Sequence variants of a minibinder against riboflavin synthase

Target, riboflavin synthase: MFTGIVEEIGTVETLAEVAGGWSLTVQATTVLEHTRLGDSLAINGACLTVTNLTDHSFTVGLSPETLRRTNLGDLKPGDGVNLERSLALNGRLGGHFVQGHIDGTGVVRAFHPEGDSLWVAVAAPAALLRYIVPKGYIAVDGTSLTVVDVLDDAFTFMLVAYTQQHITLPRKSIGSRVNLEVDMLSKYVEKFMHEGNYGNRQR

Starting binder: GEAETRRTAKEVEELIKEIRRKAKRLGGRAKAGREALQIYADIFEQYRYNEDVLRVIKRDLIILLKVVEKKLQ

Co-folded model of the target and the binder:
């Protein structure tokens, strides 16, 4: 379980094909503290298992499915990635419940500065937008964010100055893919409300 | 504190029990509701001494209970 509060921006060391899949090695400092082999880390919001550790890096295995369904397949040496450790038993829940199960990707559409804040628009597939509501939560590359507007093919949110300094998103180009995880409660409530309820079915 | 956390954990336990009972009355119309409840129950067992987590579980289970009750009408 994660919270969507990014602890550190790691640096991709290697992404290489290996027998049975791919191996991603990331340079890090903060998230390595108290991390052991077999622990889960979120990388751009994707929950992955640590298979190797050094004093300055960790390695995870990636399936071809993970590479196709996430922006992790876009990574090159030197790229930044958002990192979060699993919530400690006594940890603070600073964001919302983030499982680290990426539902799909969106595309950065626009950045619009407003004072010290940054408005961001992300284009998203219709299949995900149905679960995205104004004032609801979403995780974007593992960052817990409050949705402002939902448009026909996109959603918007605002990054306060502190968040801008601690995540990769403000540094991305327009057209970049971002990992999306929609709010856990929204998915199940929407599905639940439509089970066996034909007279109230919407869309 | 510890007393507040124990109170919230007790409230979460009672919400889980109530949702489970009412979802049982709905049968196949509550499959997604039971799946969501199981996810929250698993999170509760792992974090039952964490007040921040318990408050969010409680909030979400209150919403889930309202959906169950609406479907029973």
């Amino acid at each position: 379980m994660f919270t969507g509060i990014v602890e550190e921006i790691g640096t991709v060391e290697t992404l290489a094909e290996v027998a049975g899949g791919w191996s991603l090695t990331v340079q890090a400092t903060t998230v390595l503290e108290h991390t052991r082999l077999g622990d889960s880390l979120a990388i751009n919001g994707a929950c992955l298992t640590v298979t190797n550790l050094t004093d300055h890096s960790f390695t995870v295995g990636l399936s071809p499915e993970t590479l196709r369904r996430t922006n992790l397949g876009d990574l090159k040496p030197g790229d930044g990635v958002n990192l979060e450790r699993s919530l400690a038993l006594n940890g603070r829940l600073g964001g919302h419940f983030v499982q680290g199960h990426i539902d799909g990707t969106g595309v950065v559409r626009a950045f619009h500065p407003e004072g010290d804040s940054l408005w961001v628009a992300v284009a998203a597939p219709a299949a995900l937008l149905r679960y995205i509501v104004p004032k609801g939560y979403i995780a974007v590359d593992g960052t817990s964010l409050t949705v402002v507007d939902v448009l026909d093919d996109a959603f918007t949110f605002m990054l306060v100055a502190y968040t801008q300094q601690h995540i990769t998103l403000p540094r991305k180009s327009i057209g970049s893919r971002v990992n999306l995880e929609v709010d856990m409660l929204s998915k199940y409530v929407e599905k639940f409300m439509h089970e066996g309820n034909y007279g109230n079915r919407q869309r | 504190g510890e007393a507040e956390t124990r109170r919230t954990a007790k409230e979460v336990e009672e919400l889980i029990k109530e949702i489970r009972r009412k979802a049982k009355r709905l049968g196949g119309r509550a499959k997604a509701g039971r799946e969501a409840l199981q996810i929250y129950a698993d999170i509760f067992e792992q974090y039952r001494y964490n007040e921040d987590v318990l408050r969010v579980i409680k909030r979400d289970l209150i919403i889930l209970l309202k959906v169950v009750e609406k479907k029973l009408q």

All structures and binding effects here, however plausible, are computed and have not been measured.

1. A30->S ranks about level with the starting binder, which stays as the template, the best design so far. Binder A30, in helix 2, rests against target F192, whereas serine only grazes F192 and E195. A hydroxyl has little to offer an aromatic ring, but loosening this small contact seems to cost little.

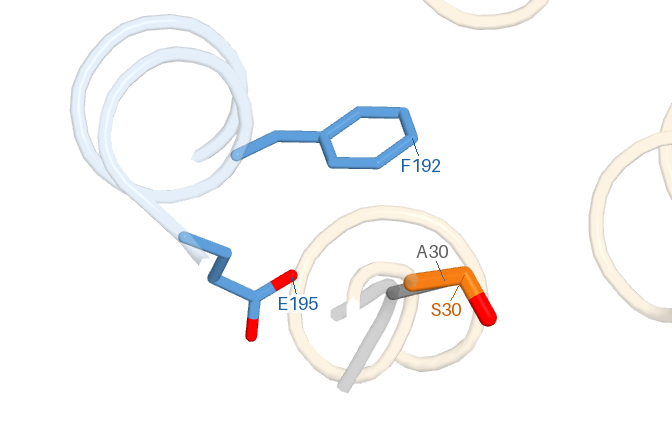
Binder edit A30->S, with the old side chain in gray, the new one in orange, and target F192 and E195 in blue. These views use one predicted model apiece and draw its polar contacts as dashes; only those that persist from model to model count as bonds in the text.

2. K31->E + Y47->F is computed to be neutral, so the template stands. Binder position 31 hydrogen-bonds to target E195 through its backbone, and that bond survives the charge reversal. Phenylalanine at 47 still lies against target L87 and L89, but loses the M1 contact and, lacking a hydroxyl, the hydrogen bond to the L87 backbone. The ring may be the more useful part of this tyrosine.

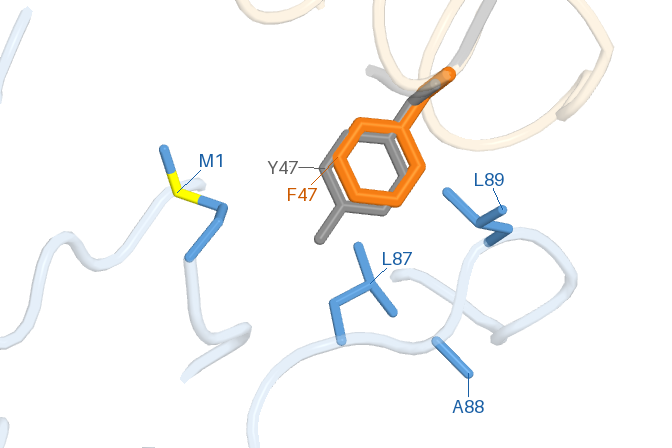
Y47->F with target M1, L87, A88 and L89.

3. E35->A is expected neither to help nor to hurt, and is not kept. Both glutamate and alanine at this helix 2 position contact target Y188. Since alanine is enough to reach the ring, the rest of the acidic side chain probably adds little on balance.

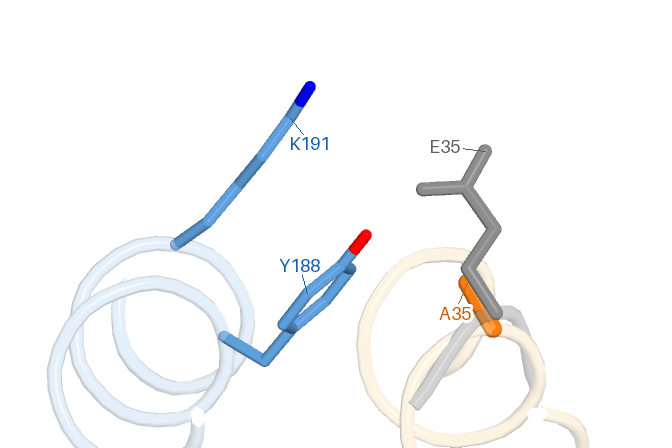
E35->A beside target Y188 and K191.

4. G33->A + I43->L ranks better and becomes the template. Binder G33 only skims target F192 and E195, while alanine sets a methyl group against F192. Leucine at 43 meets target M1 and F97, as isoleucine does. Elsewhere, binder A30 and L64 ease away from F192, and D52 loses its hydrogen bond to the target L93 backbone. Both new residues generally suit a helix better than those they replace, which may add to the effect of the new contact, but neither edit can be credited alone.

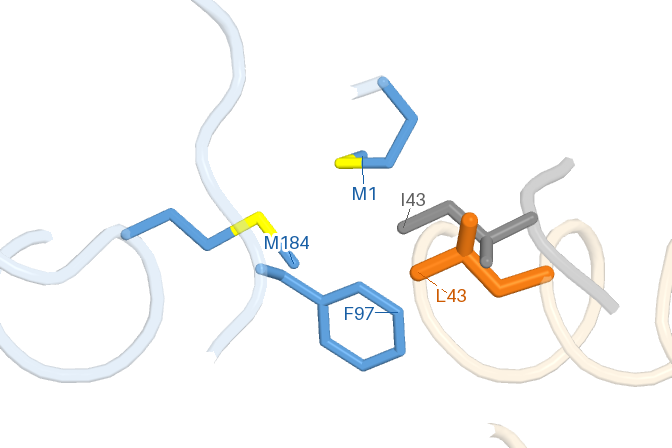
I43->L with target M1, F97 and M184.

5. The calculation favors D52->S, and the edit is carried forward. Binder D52, in helix 3, forms a salt bridge with target R92 in the starting design, but in the current template it makes only marginal contact with R92 and L93. Serine restores a hydrogen bond to the L93 backbone. A short, neutral hydroxyl probably fits against this target loop more easily than a carboxylate, which is costly to strip of water.

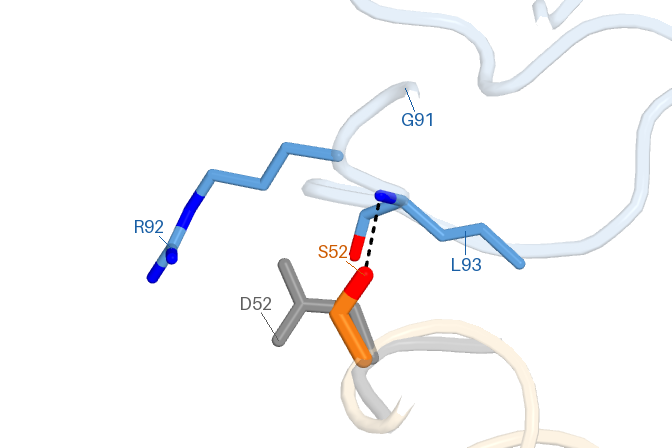
D52->S next to target G91, R92 and L93.

6. V53->M ranks far worse and is dropped. Binder V53 sits against target L93 and F97. Methionine keeps those partners and also reaches L87, G91 and R92, but binder Y40 loses its contact with F97 and Y47 loses its hydrogen bond to the L87 backbone. The likely reading is overcrowding: the longer side chain touches more of the target at the expense of its neighbors' fit.

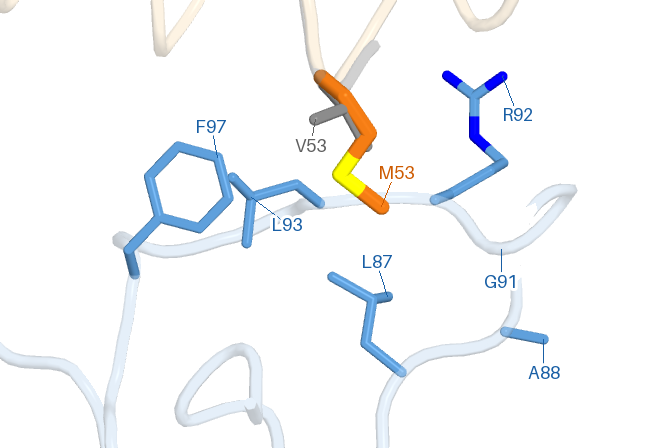
V53->M among target L87, A88, G91, R92, L93 and F97.

7. With I57->V the ranking hardly moves, and the template keeps isoleucine. Either side chain contacts target F97 from helix 3. Valine is one carbon smaller but similarly branched and nonpolar, which appears sufficient for this part of the aromatic ring.

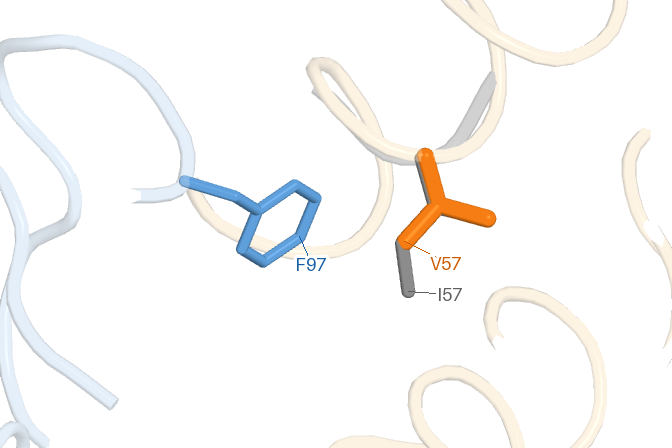
I57->V beside target F97.

8. A36->L + V56->Y comes out about even in the calculation and is not adopted. Leucine at binder 36 keeps target Y188 and adds L185. Tyrosine at 56 keeps target L93 and F97 and adds H96 and Y137. Meanwhile, binder E35 loses the salt bridge it makes to target K191 in the template, and binder R59 loses both its hydrogen bond and its packing with Y137. The added surface and the lost polar interactions may roughly cancel.

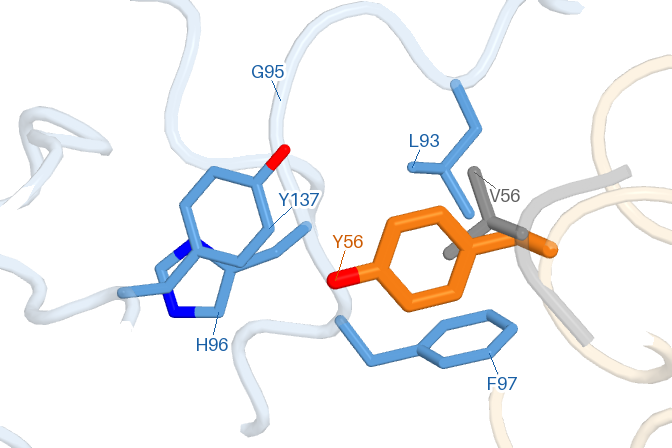
V56->Y with target L93, G95, H96, F97 and Y137.

9. K31->N + Y47->I is computed to be unfavorable, leaving the template unchanged. The backbone hydrogen bond from binder 31 to target E195 persists. Isoleucine at 47, however, reaches only target L89, giving up both the packing and the hydrogen bond with L87. Phenylalanine keeps the L87 packing in variant 2, so an aromatic ring may be needed to span these leucines, although both variants also alter position 31.

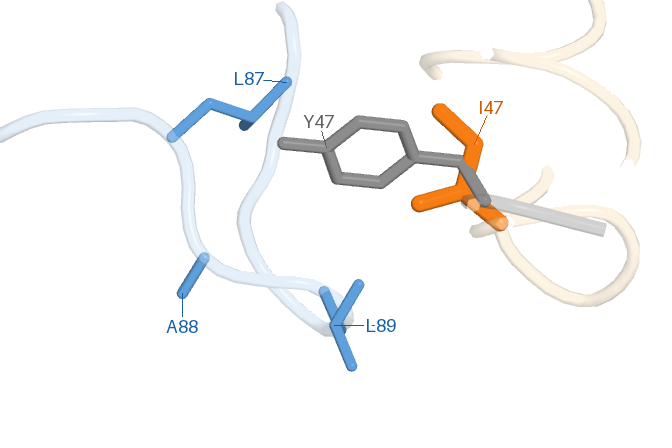
Y47->I near target L87, A88 and L89.

10. V67->F + V68->Y is expected to hurt and is set aside. The larger binder residues find no new partners: 67 still meets target V189, F192 and M193, and 68 still meets F192. The salt bridge from binder E35 to target K191 disappears, but so does a close approach of like charges between binder D60 and target D183. Adjacent rings may be too bulky against this target helix, though the contacts give no clear explanation.

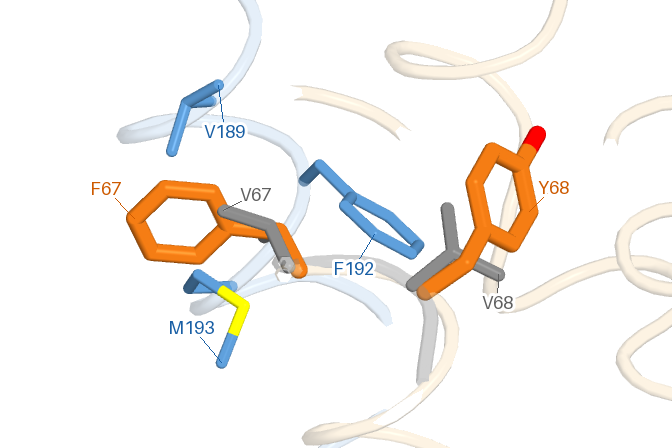
V67->F + V68->Y facing target V189, F192 and M193.

11. The calculation disfavors R29->Y + V56->L, so neither edit is kept. Binder R29 only brushes target F192 and E195, while tyrosine lies against G196 and Y198, and binder L26 also picks up Y198. Leucine at 56 adds target H96 to L93 and F97, but binder R59 loses its hydrogen bond to target Y137. Contacts with the target's possibly mobile tail may be worth too little to offset that loss, though the effects of the edits cannot be separated.

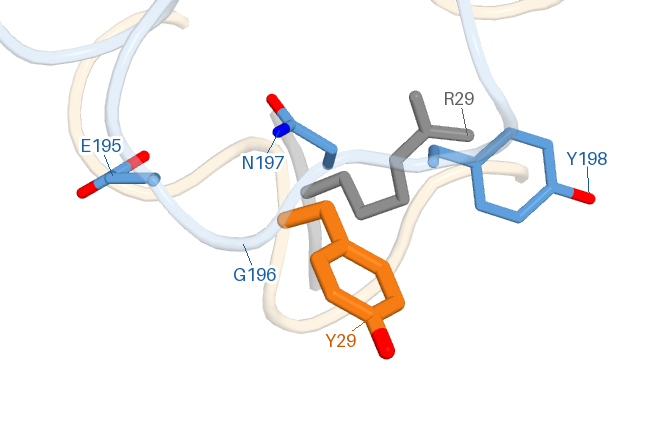
R29->Y with target E195, G196, N197 and Y198.

12. L43->K makes no appreciable difference to the ranking, and leucine stays. Lysine retains the contact with target F97 but loses M1, which binder Y47 now touches. The hydrocarbon stretch of lysine can plausibly stand in for leucine against the ring while its charged tip remains in water.

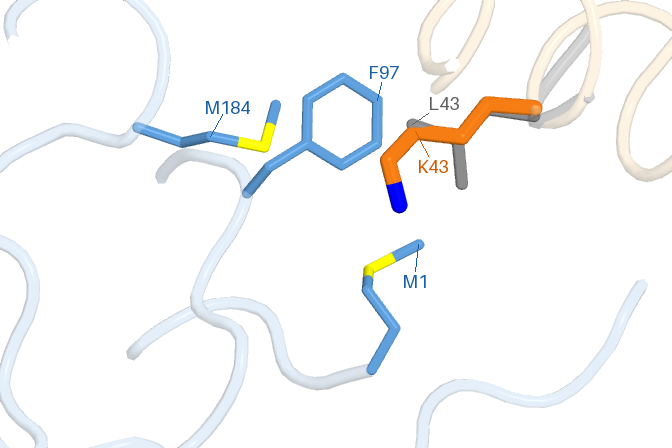
L43->K alongside target M1, F97 and M184.

13. For K31->R, the computed effect is negligible, and the template is retained. Arginine preserves the binder's backbone hydrogen bond to target E195 and adds a salt bridge to the same residue. Exposed ion pairs often gain little over solvation by water, which could be why this one goes unrewarded.

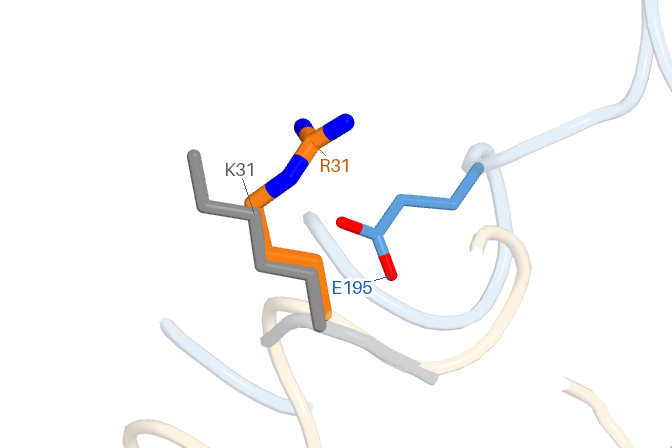
K31->R beside target E195.

14. L43->I + V67->W ranks alongside the template and is not carried forward. Isoleucine, the starting residue at binder 43, holds the contacts with target M1 and F97. Tryptophan at 67 meets target V189, F192 and M193 just as valine does, and binder Q46 gains a contact with target L89. A large ring can evidently be accommodated at 67 in this pairing, so size at that position alone is unlikely to explain variant 10.

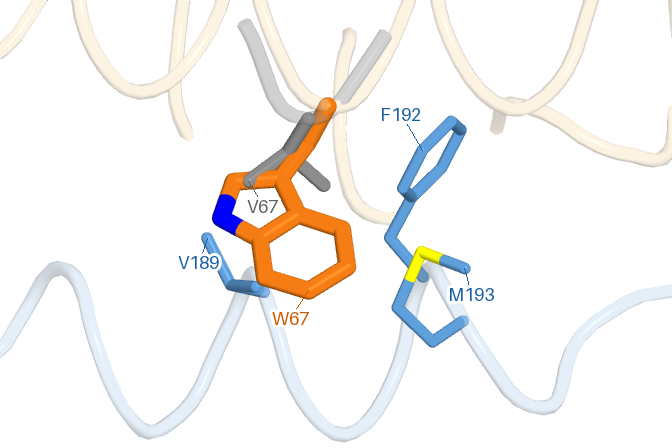
V67->W with target V189, F192 and M193.

15. A30->Y + L43->Y is computed to be strongly unfavorable and is discarded. Tyrosine at binder 30 turns a glancing contact into packing with target F192, and tyrosine at 43 keeps target M1 and F97. Binder Y47 gains M1, while binder K71 gains target M193 but loses its hydrogen bond to the E195 backbone. The new rings on helix 2 may disturb how the binder seats, but these modest contact changes do not account for so large a drop.

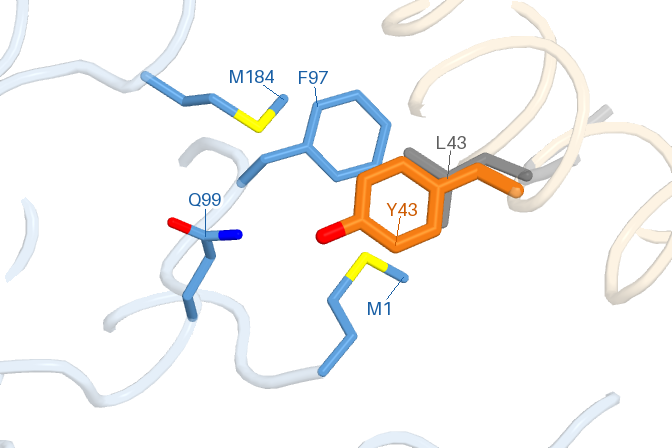
L43->Y among target M1, F97, Q99 and M184.

16. Q46->L + V67->A is expected to help, and the variant becomes the template. Binder Q46 scarcely reaches target L89, whereas leucine settles against it in a nonpolar pairing. Alanine at 67 gives up target V189 and M193 but keeps F192. Binder A30 regains its packing with F192, and E35 loses its salt bridge to target K191. The gain could come from covering L89, from a closer fit around F192, or from both.

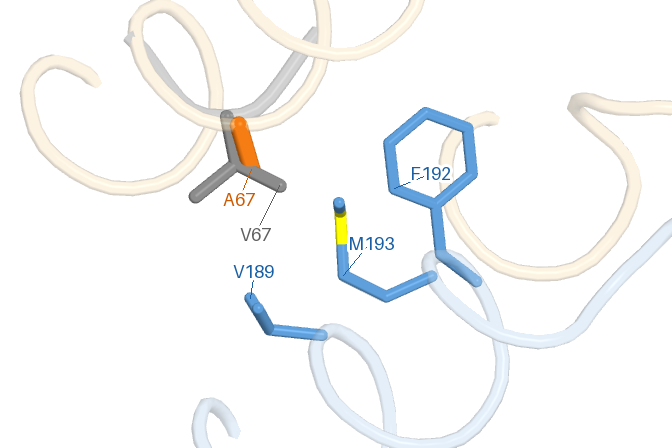
V67->A facing target V189, F192 and M193.

The best design overall is variant 16, which carries G33->A + I43->L + Q46->L + D52->S + V67->A. It ranks far better than the start, and its interface is predicted with confidence.

Final binder: GEAETRRTAKEVEELIKEIRRKAKRLGGRAKAAREALQIYADLFELYRYNESVLRVIKRDLIILLKAVEKKLQ

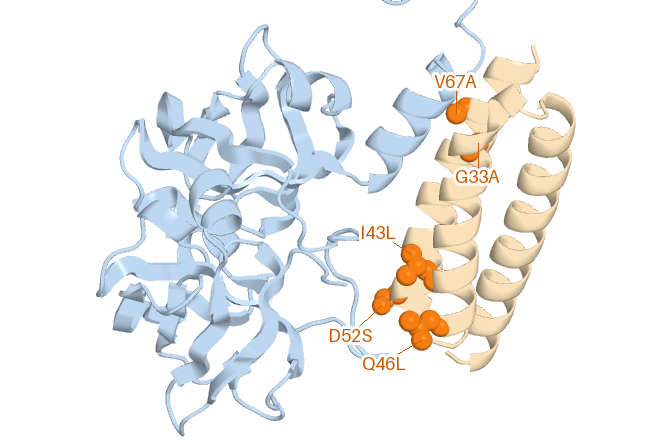
The whole final complex, with the target in pale blue, the binder in pale orange, and side chains that differ from the start as orange spheres.

The predictions favor a largely nonpolar binding face built around target F192 and F97. F192 is surrounded by binder alanines 30, 32, 33 and 67, together with L26, V68 and K71. Small side chains suffice at the alanine positions, and variants that place aromatics at 30, 67 or 68 rank level at best and far worse at worst, always with a second edit present. Nearby, binder E35, A36 and I39 cover target Y188, while Y40 and I63 meet L185.

Target F97 is held by binder Y40, L43, V53, V56 and I57. Position 53 appears to need a compact hydrophobic residue such as valine, whereas 57 tolerates valine and 43 tolerates lysine. Along the target loop from L87 to L93, the favored combination is leucine at binder 46, an aromatic ring at 47, and neutral polar residues, N50 and S52, that hydrogen-bond to the target backbone. Target E195 is bound through the binder's backbone at 31 and 32, so the charge at 31 seems to matter little.

The calculations argue against methionine at 53 and, less directly, against losing the ring at 47 or putting tyrosines at both 30 and 43. Larger side chains that reach more target residues bring no predicted gain here when they come at the cost of existing contacts.